Researcher: The target is a putative quinol monooxygenase from Gammaproteobacteria: MIDIVAFIQPKPEKFAHCRRLITEILAPTLLEEGCKRFELFTENNNTLVLVETFESQEALDFHYNQDYVKSVFAEYEFALEKEPEIHKLLRVNDDSKH

The starting design is a 90-residue minibinder: MSFLELFEDKLDNIRGIKDGSESTETVPVEGDEEVSIYKRKRNGRPRYVFEYKRETEDGDFDIELRVVADISPEQLEAEIEEFEEEVRAL

Predicted complex (target, then binder):
């Protein structure tokens, strides 16, 4: 299992646009057999937060290679205040589910 | 109309996709709401995502999603009904 948290900070005038772009990829991403979790949150009305779980590195690579994902990353180049912060996480006290 | 009734003439298309392919069927509900069924079939095994969307005044959507996998074609109708019950309880 690969757990990820991603922080995406759009320019203020691009926030609704980025929220819509990410919202539109939720269902296609959840349709990926290797996707176990893909949820979108907001923080302080200026940051989008994705919480993600993929079953393997191969599943994560498959996700990044989808055209709908590449389209979102292309938009990030012009829409964000800064580069996305993407963090791989390690689970605490959940070794029995690996 | 129930979600199942809205999809009635689309169910054969949803059930009949080839292995290795995907389909999406979207139907409007009342107002600014719509429901979609995404399906992918791989190695003979179906996977669905049910999506309910309602447009908000902010130009975005309230969304409910449900992942359903490895069900028979007969179980699809019951799963659609259960999803509607969850959506209506919001």

Where do they meet?

Modeller: The binder's strands cover a mostly helical site. Target Leu26, Ala27, Leu30 and Leu31 form a hydrophobic patch, with Thr23, Arg19 and Arg20 toward one end and a loop bearing Glu32, Glu33 and Cys35 at the other. Every structure and binding outcome here is a computational prediction, not a measurement.

Researcher: Each step mutates the baseline, the best binder so far. How does binding shift with tyrosine 38 to histidine and threonine 56 to asparagine? Tyr38 rests on target Ala27 and Leu31; Thr56 has no stable contact.

Modeller: Predicted binding hardly shifts, so the baseline stays. His38 keeps both contacts, suggesting either ring fits, though binder Gly59 and Phe61 lose target Arg20.

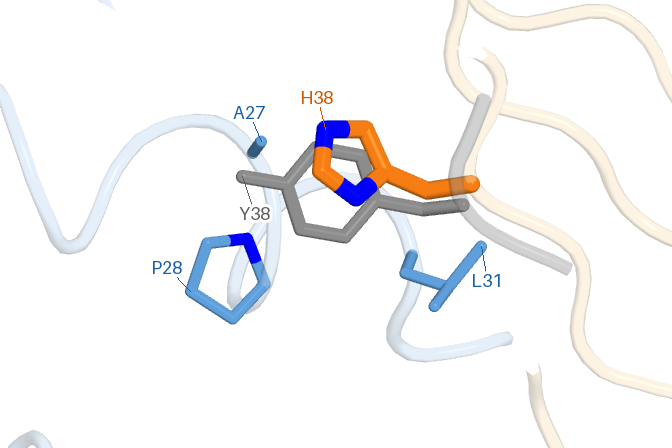
Tyrosine 38 to histidine, old side chain gray and new orange, with target Ala27, Pro28 and Leu31 in blue. The close-ups each come from a single predicted structure, whose polar contacts are dashed; only those that persist from model to model count as bonds in the text.

Researcher: True or false: arginine 40 to tyrosine with arginine 42 to methionine favors binding. Arg40 touches target Leu31; Arg42 salt-bridges target Glu33.

Modeller: False; predicted binding falls sharply. No reliable pose emerges, perhaps reflecting the lost charge pair or tyrosine's bulk.

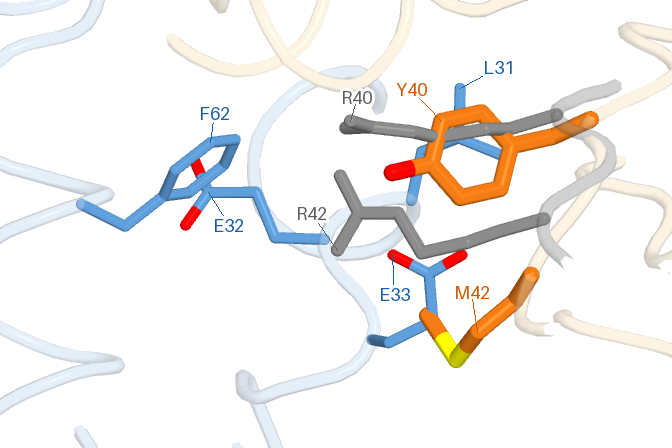
Arginine 40 to tyrosine and arginine 42 to methionine, overlaid near target Leu31 and Glu33.

Researcher: Would glutamate 51 to leucine with arginine 66 to glutamine raise or lower binding? Glu51 grazes target Ala27; Arg66 has no lasting contact.

Modeller: Lower it greatly, by prediction. Salt bridges form to target Glu24 and Arg20, but binder Arg47 loosens its hold on target Leu31 through Glu33, which may matter more.

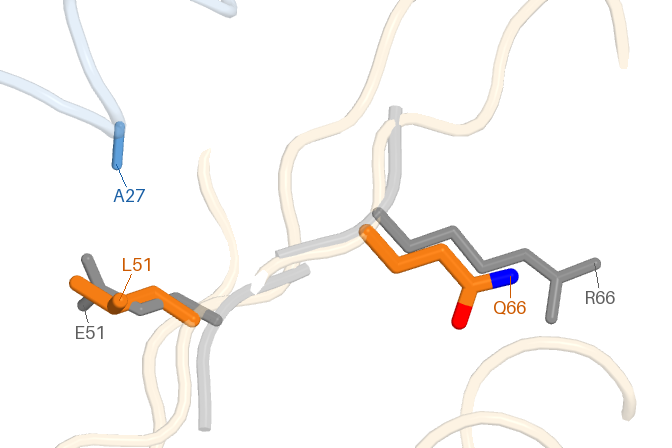
Glutamate 51 to leucine and arginine 66 to glutamine, with target Ala27.

Researcher: What shift follows arginine 42 to tyrosine and aspartate 60 to tyrosine? The originals salt-bridge target Glu33 and Arg19, respectively.

Modeller: A steep predicted drop, with no dependable pose. Removing charge pairs at both ends may be responsible.

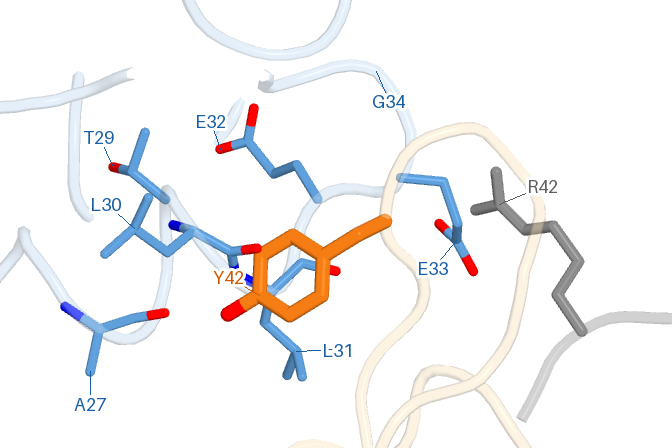
Arginine 42 to tyrosine, overlaid near target Glu32 and Glu33.

Researcher: True or false: arginine 42 to asparagine with arginine 47 to glutamine helps. Arg42 pairs with target Glu33; Arg47 hydrogen-bonds to the backbone of target Leu30, Leu31 and Cys35.

Modeller: False; modelled binding is far weaker and placement uncertain. Shorter, neutral amides probably cannot replace those interactions.

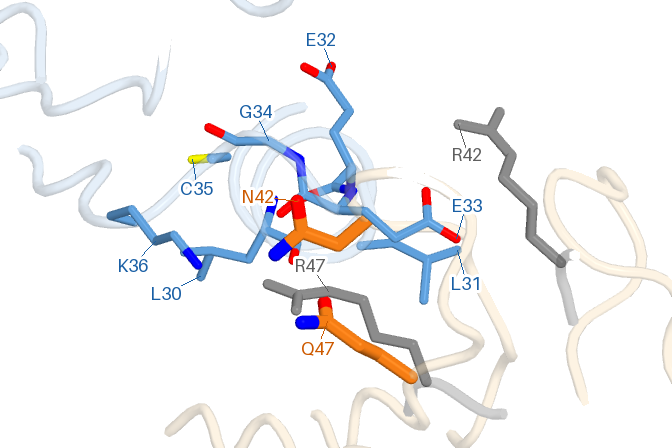
Arginine 42 to asparagine and arginine 47 to glutamine, overlaid near target Leu31, Glu33 and Cys35.

Researcher: Would aspartate 58 to serine with aspartate 60 to alanine raise or lower binding? Asp58 brushes target Ala16; Asp60 pairs with target Arg19.

Modeller: Neither, by prediction, so the baseline stands. Ala60 still touches target Arg19, and binder Phe61 gains a backbone hydrogen bond to it, possibly offsetting the lost salt bridge.

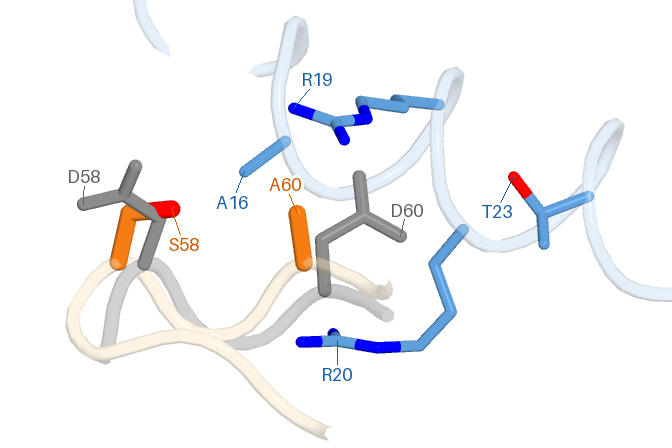
Aspartate 58 to serine and aspartate 60 to alanine, with target Ala16 and Arg19.

Researcher: How does binding move with glutamate 22 to tryptophan and aspartate 60 to glutamate? Glu22 skims target Leu31; Asp60 bridges to target Arg19.

Modeller: Downward, in the prediction. Trp22 settles against target Leu31 and Glu60 keeps the bridge, so the contacts don't explain it.

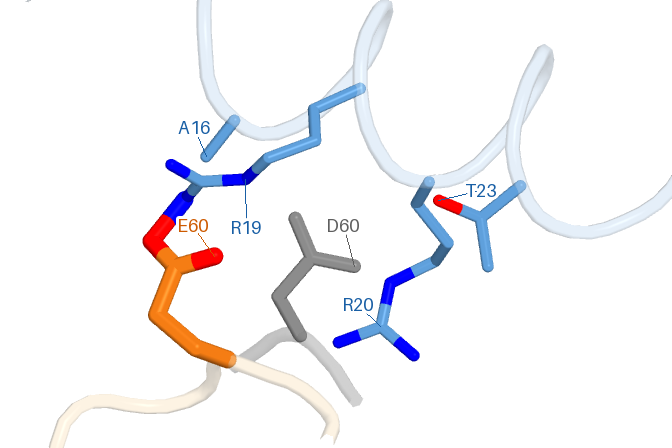
Aspartate 60 to glutamate, with target Arg19 and Arg20.

Researcher: True or false: phenylalanine 61 to leucine with isoleucine 71 to valine favors binding. Phe61 lies against target Arg20; Ile71 has no regular partner.

Modeller: False; expected binding is about unchanged, and neither is kept. Leu61 touches target Arg20, Thr23 and Glu24, so the ring seems dispensable.

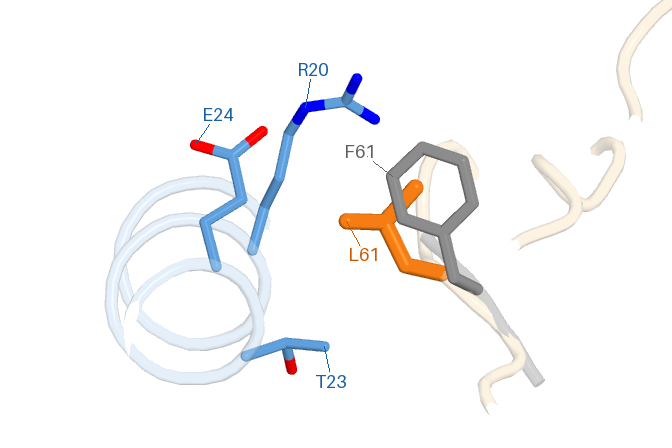
Phenylalanine 61 to leucine, with target Arg20, Thr23 and Glu24.

Researcher: Would aspartate 60 to methionine with valine 67 to tyrosine raise or lower binding? Asp60 pairs with target Arg19; Val67 meets target Leu30.

Modeller: Lower it sharply, the predictions say, leaving no trustworthy pose. Since alanine is tolerated at 60, crowding by Tyr67 is plausible, though unproven.

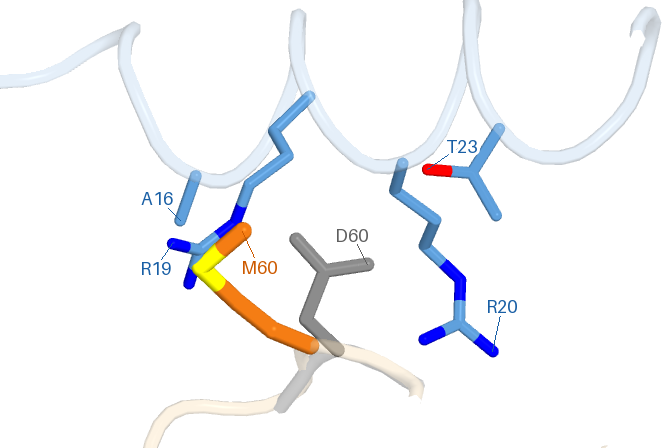
Aspartate 60 to methionine, overlaid near target Arg19 and Arg20.

Researcher: Does binding shift with lysine 39 to histidine and arginine 40 to alanine? Lys39 grazes target Leu31, while Arg40 leans on it.

Modeller: Predicted binding shifts upward, making this the baseline. Both contacts persist, and binder Glu22 now rests against target Leu31. A smaller residue 40 may make room, but neither mutation is tested alone.

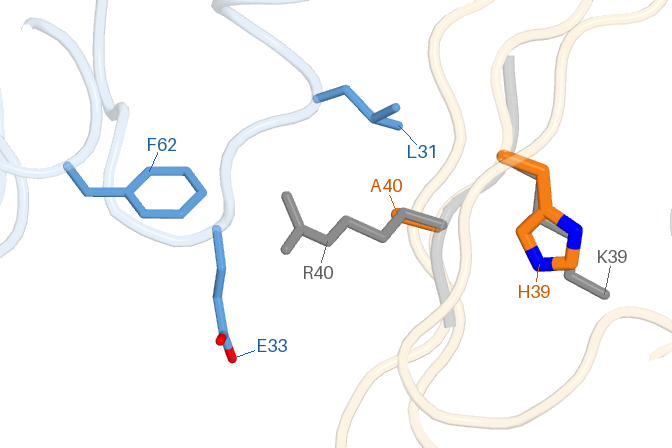
Lysine 39 to histidine and arginine 40 to alanine, with target Leu31 and Glu33.

Researcher: True or false: glutamate 22 to aspartate with arginine 47 to leucine helps. Glu22 contacts target Leu31; Arg47 grips the target's backbone.

Modeller: False; computed binding plunges, without a credible pose. Leucine's side chain cannot donate hydrogen bonds, a likely cause.

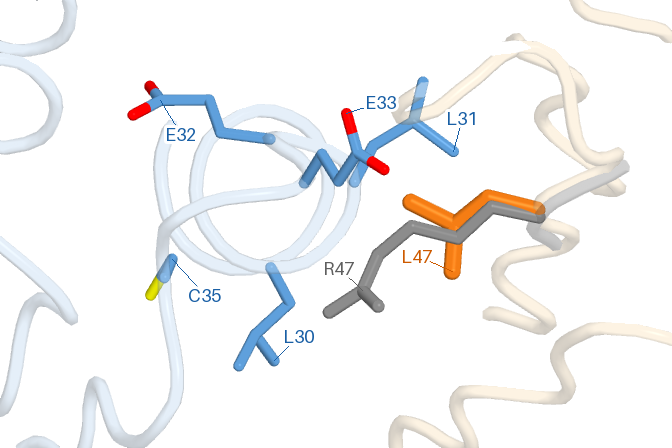
Arginine 47 to leucine, overlaid near target Leu30, Leu31 and Cys35.

Researcher: Would arginine 42 to valine with arginine 45 to lysine raise or lower binding? Both arginines currently salt-bridge target Glu33.

Modeller: Lower it, as modelled. Val42 only brushes target Glu33, Lys45 disengages, and binder Arg47 loses its packing on both loop glutamates. This acidic loop appears to prefer arginine.

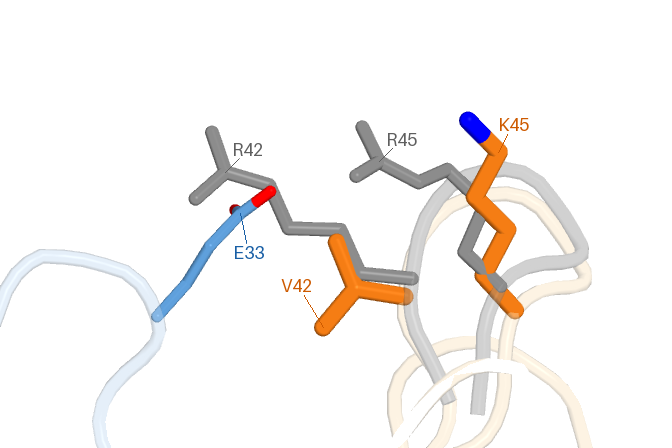
Arginine 42 to valine and arginine 45 to lysine, with target Glu33.

Researcher: How does binding respond to histidine 39 to methionine and arginine 47 to tryptophan? His39 skims target Leu31; Arg47 bonds to the target's backbone.

Modeller: It is predicted to fall steeply, with no settled pose. Tryptophan probably cannot reproduce arginine's fan of hydrogen bonds.

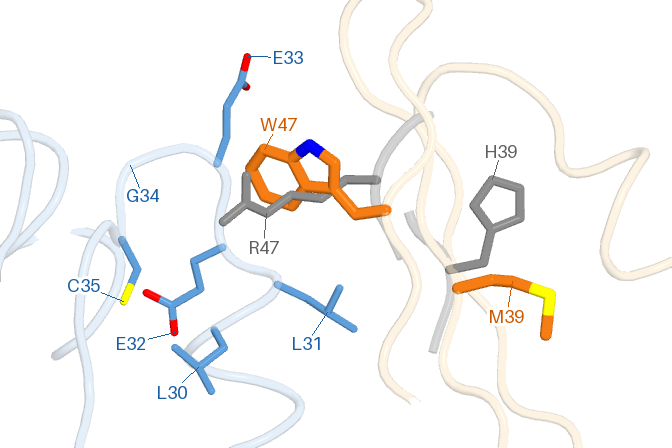
Histidine 39 to methionine and arginine 47 to tryptophan, with target Leu30, Leu31 and Cys35.

Researcher: True or false: arginine 45 to isoleucine with isoleucine 63 to serine favors binding. Arg45 pairs with target Glu33; Ile63 sits on target Thr23.

Modeller: False; the prediction strongly disfavors it. Both contacts vanish, and binder Tyr38 leaves target Pro28. Lost charge and lost hydrophobic packing may both contribute.

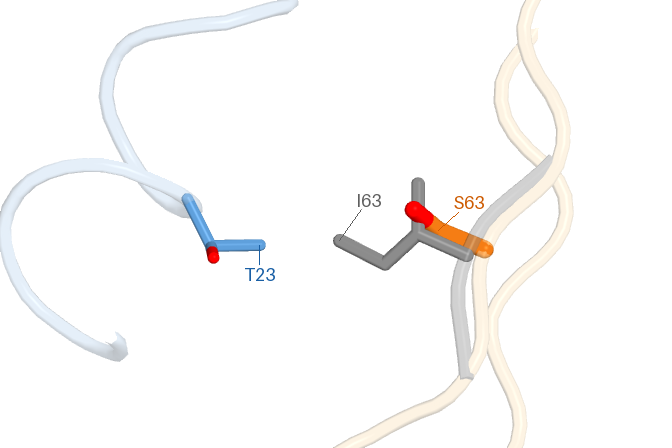
Isoleucine 63 to serine, with target Thr23.

Researcher: Would threonine 56 to asparagine with isoleucine 63 to valine raise or lower binding? Thr56 lacks a stable contact; Ile63 sits on target Thr23.

Modeller: Raise it, by prediction, and this becomes the baseline. Val63 keeps target Thr23. Target Arg19 brushes Asn56, gains a backbone hydrogen bond with binder Phe61, and swaps its salt bridge from binder Asp60 to Asp62. Valine may let the strand settle better, though asparagine could contribute.

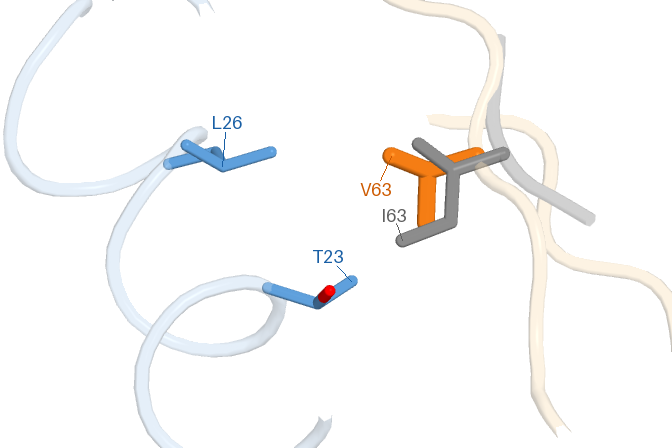
Isoleucine 63 to valine, with target Thr23 and Leu26.

Researcher: What shift, if any, follows arginine 66 to glutamine and aspartate 70 to asparagine? Neither original consistently touches the target.

Modeller: A large predicted drop. The pose moves, yet neither replacement engages the target, so direct contacts offer no explanation. Both pairs containing Gln66 fare badly, suggesting an indirect role for Arg66.

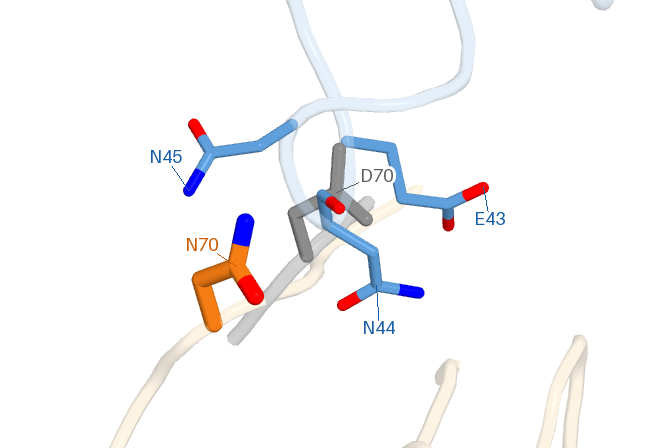
Aspartate 70 to asparagine, old binder overlaid on the new pose, with target Glu43, Asn44 and Asn45.

Researcher: True or false: glutamate 22 to tyrosine with leucine 65 to glycine helps. Glu22 touches target Leu31; Leu65 covers target Leu26, Ala27 and Leu30.

Modeller: False; expected binding is much weaker. Both positions disengage, and contacts rearrange at either end. Glycine probably leaves the hydrophobic patch uncovered and may loosen the strand.

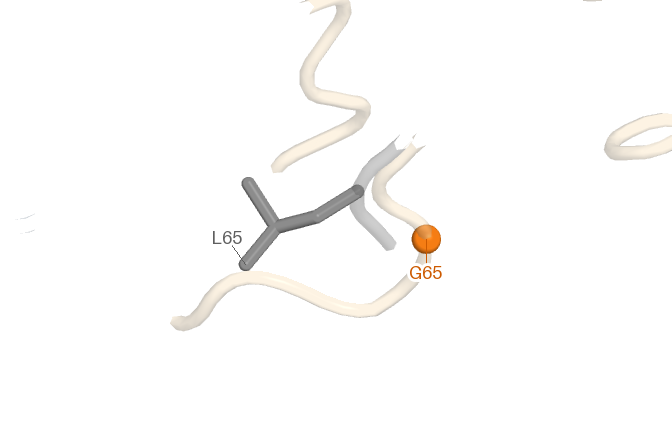
Leucine 65 to glycine, old binder overlaid on the new pose.

Researcher: Would arginine 42 to alanine with valine 49 to leucine raise or lower binding? Arg42 now only grazes target Glu33 and Phe62; Val49 nestles against target Ala27, Leu30 and Leu31.

Modeller: Lower it greatly, as computed, with no convincing pose. Leucine may overfill a snug space, although every pair replacing Arg42 also loses ground.

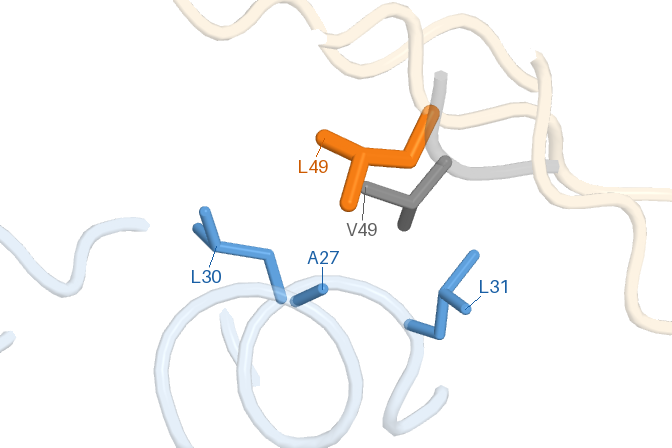
Valine 49 to leucine, with target Ala27, Leu30 and Leu31.

Researcher: How does binding shift with phenylalanine 61 to tyrosine and valine 63 to alanine? Phe61 makes a backbone hydrogen bond to target Arg19; Val63 touches target Thr23.

Modeller: Far downward, by prediction. Tyr61 keeps that bond and adds packing and a hydrogen bond with target Arg20, but Ala63 scarcely reaches target Thr23. Alanine may be too small.

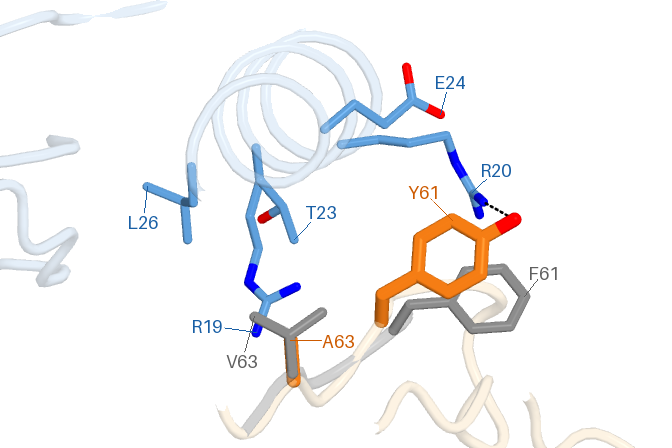
Phenylalanine 61 to tyrosine and valine 63 to alanine, with target Arg19, Arg20 and Thr23.

Researcher: Which design is best overall?

Modeller: The one carrying His39, Ala40, Asn56 and Val63, predicted to bind far better than the start, with a confidently modelled interface: MSFLELFEDKLDNIRGIKDGSESTETVPVEGDEEVSIYHAKRNGRPRYVFEYKRENEDGDFDVELRVVADISPEQLEAEIEEFEEEVRAL

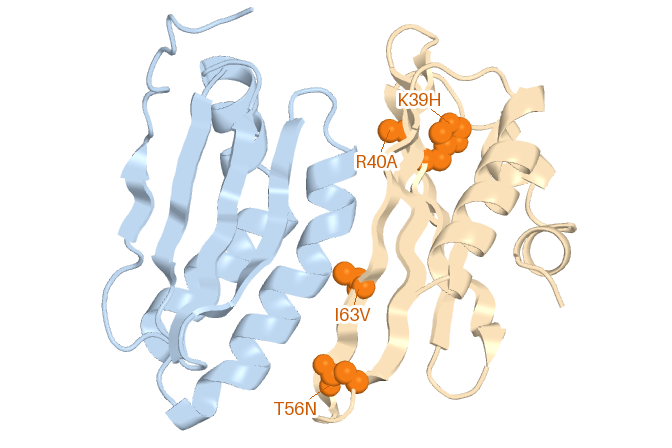
The final complex, target pale blue and binder pale orange, with side chains differing from the start as orange spheres.

Researcher: What does this target want from a binder?

Modeller: The predictions favor a closely fitted hydrophobic face: binder Tyr38, Val49, Leu65 and Val67 over the target's Leu26 to Leu31 stretch, Glu22 and a small Ala40 beside target Leu31, and Val63 on target Thr23. At one end they favor binder Arg47 bonding to the target's backbone, with Arg42 and Arg45 near target Glu33. At the other, binder Phe61's backbone and the acidic Asp62 hold target Arg19.

They disfavor replacing those arginines or binder Arg66, enlarging binder residues 49 or 67, shrinking 63 below valine, or stripping the side chain from 65. Because the mutations come in pairs, each single-position preference remains an inference.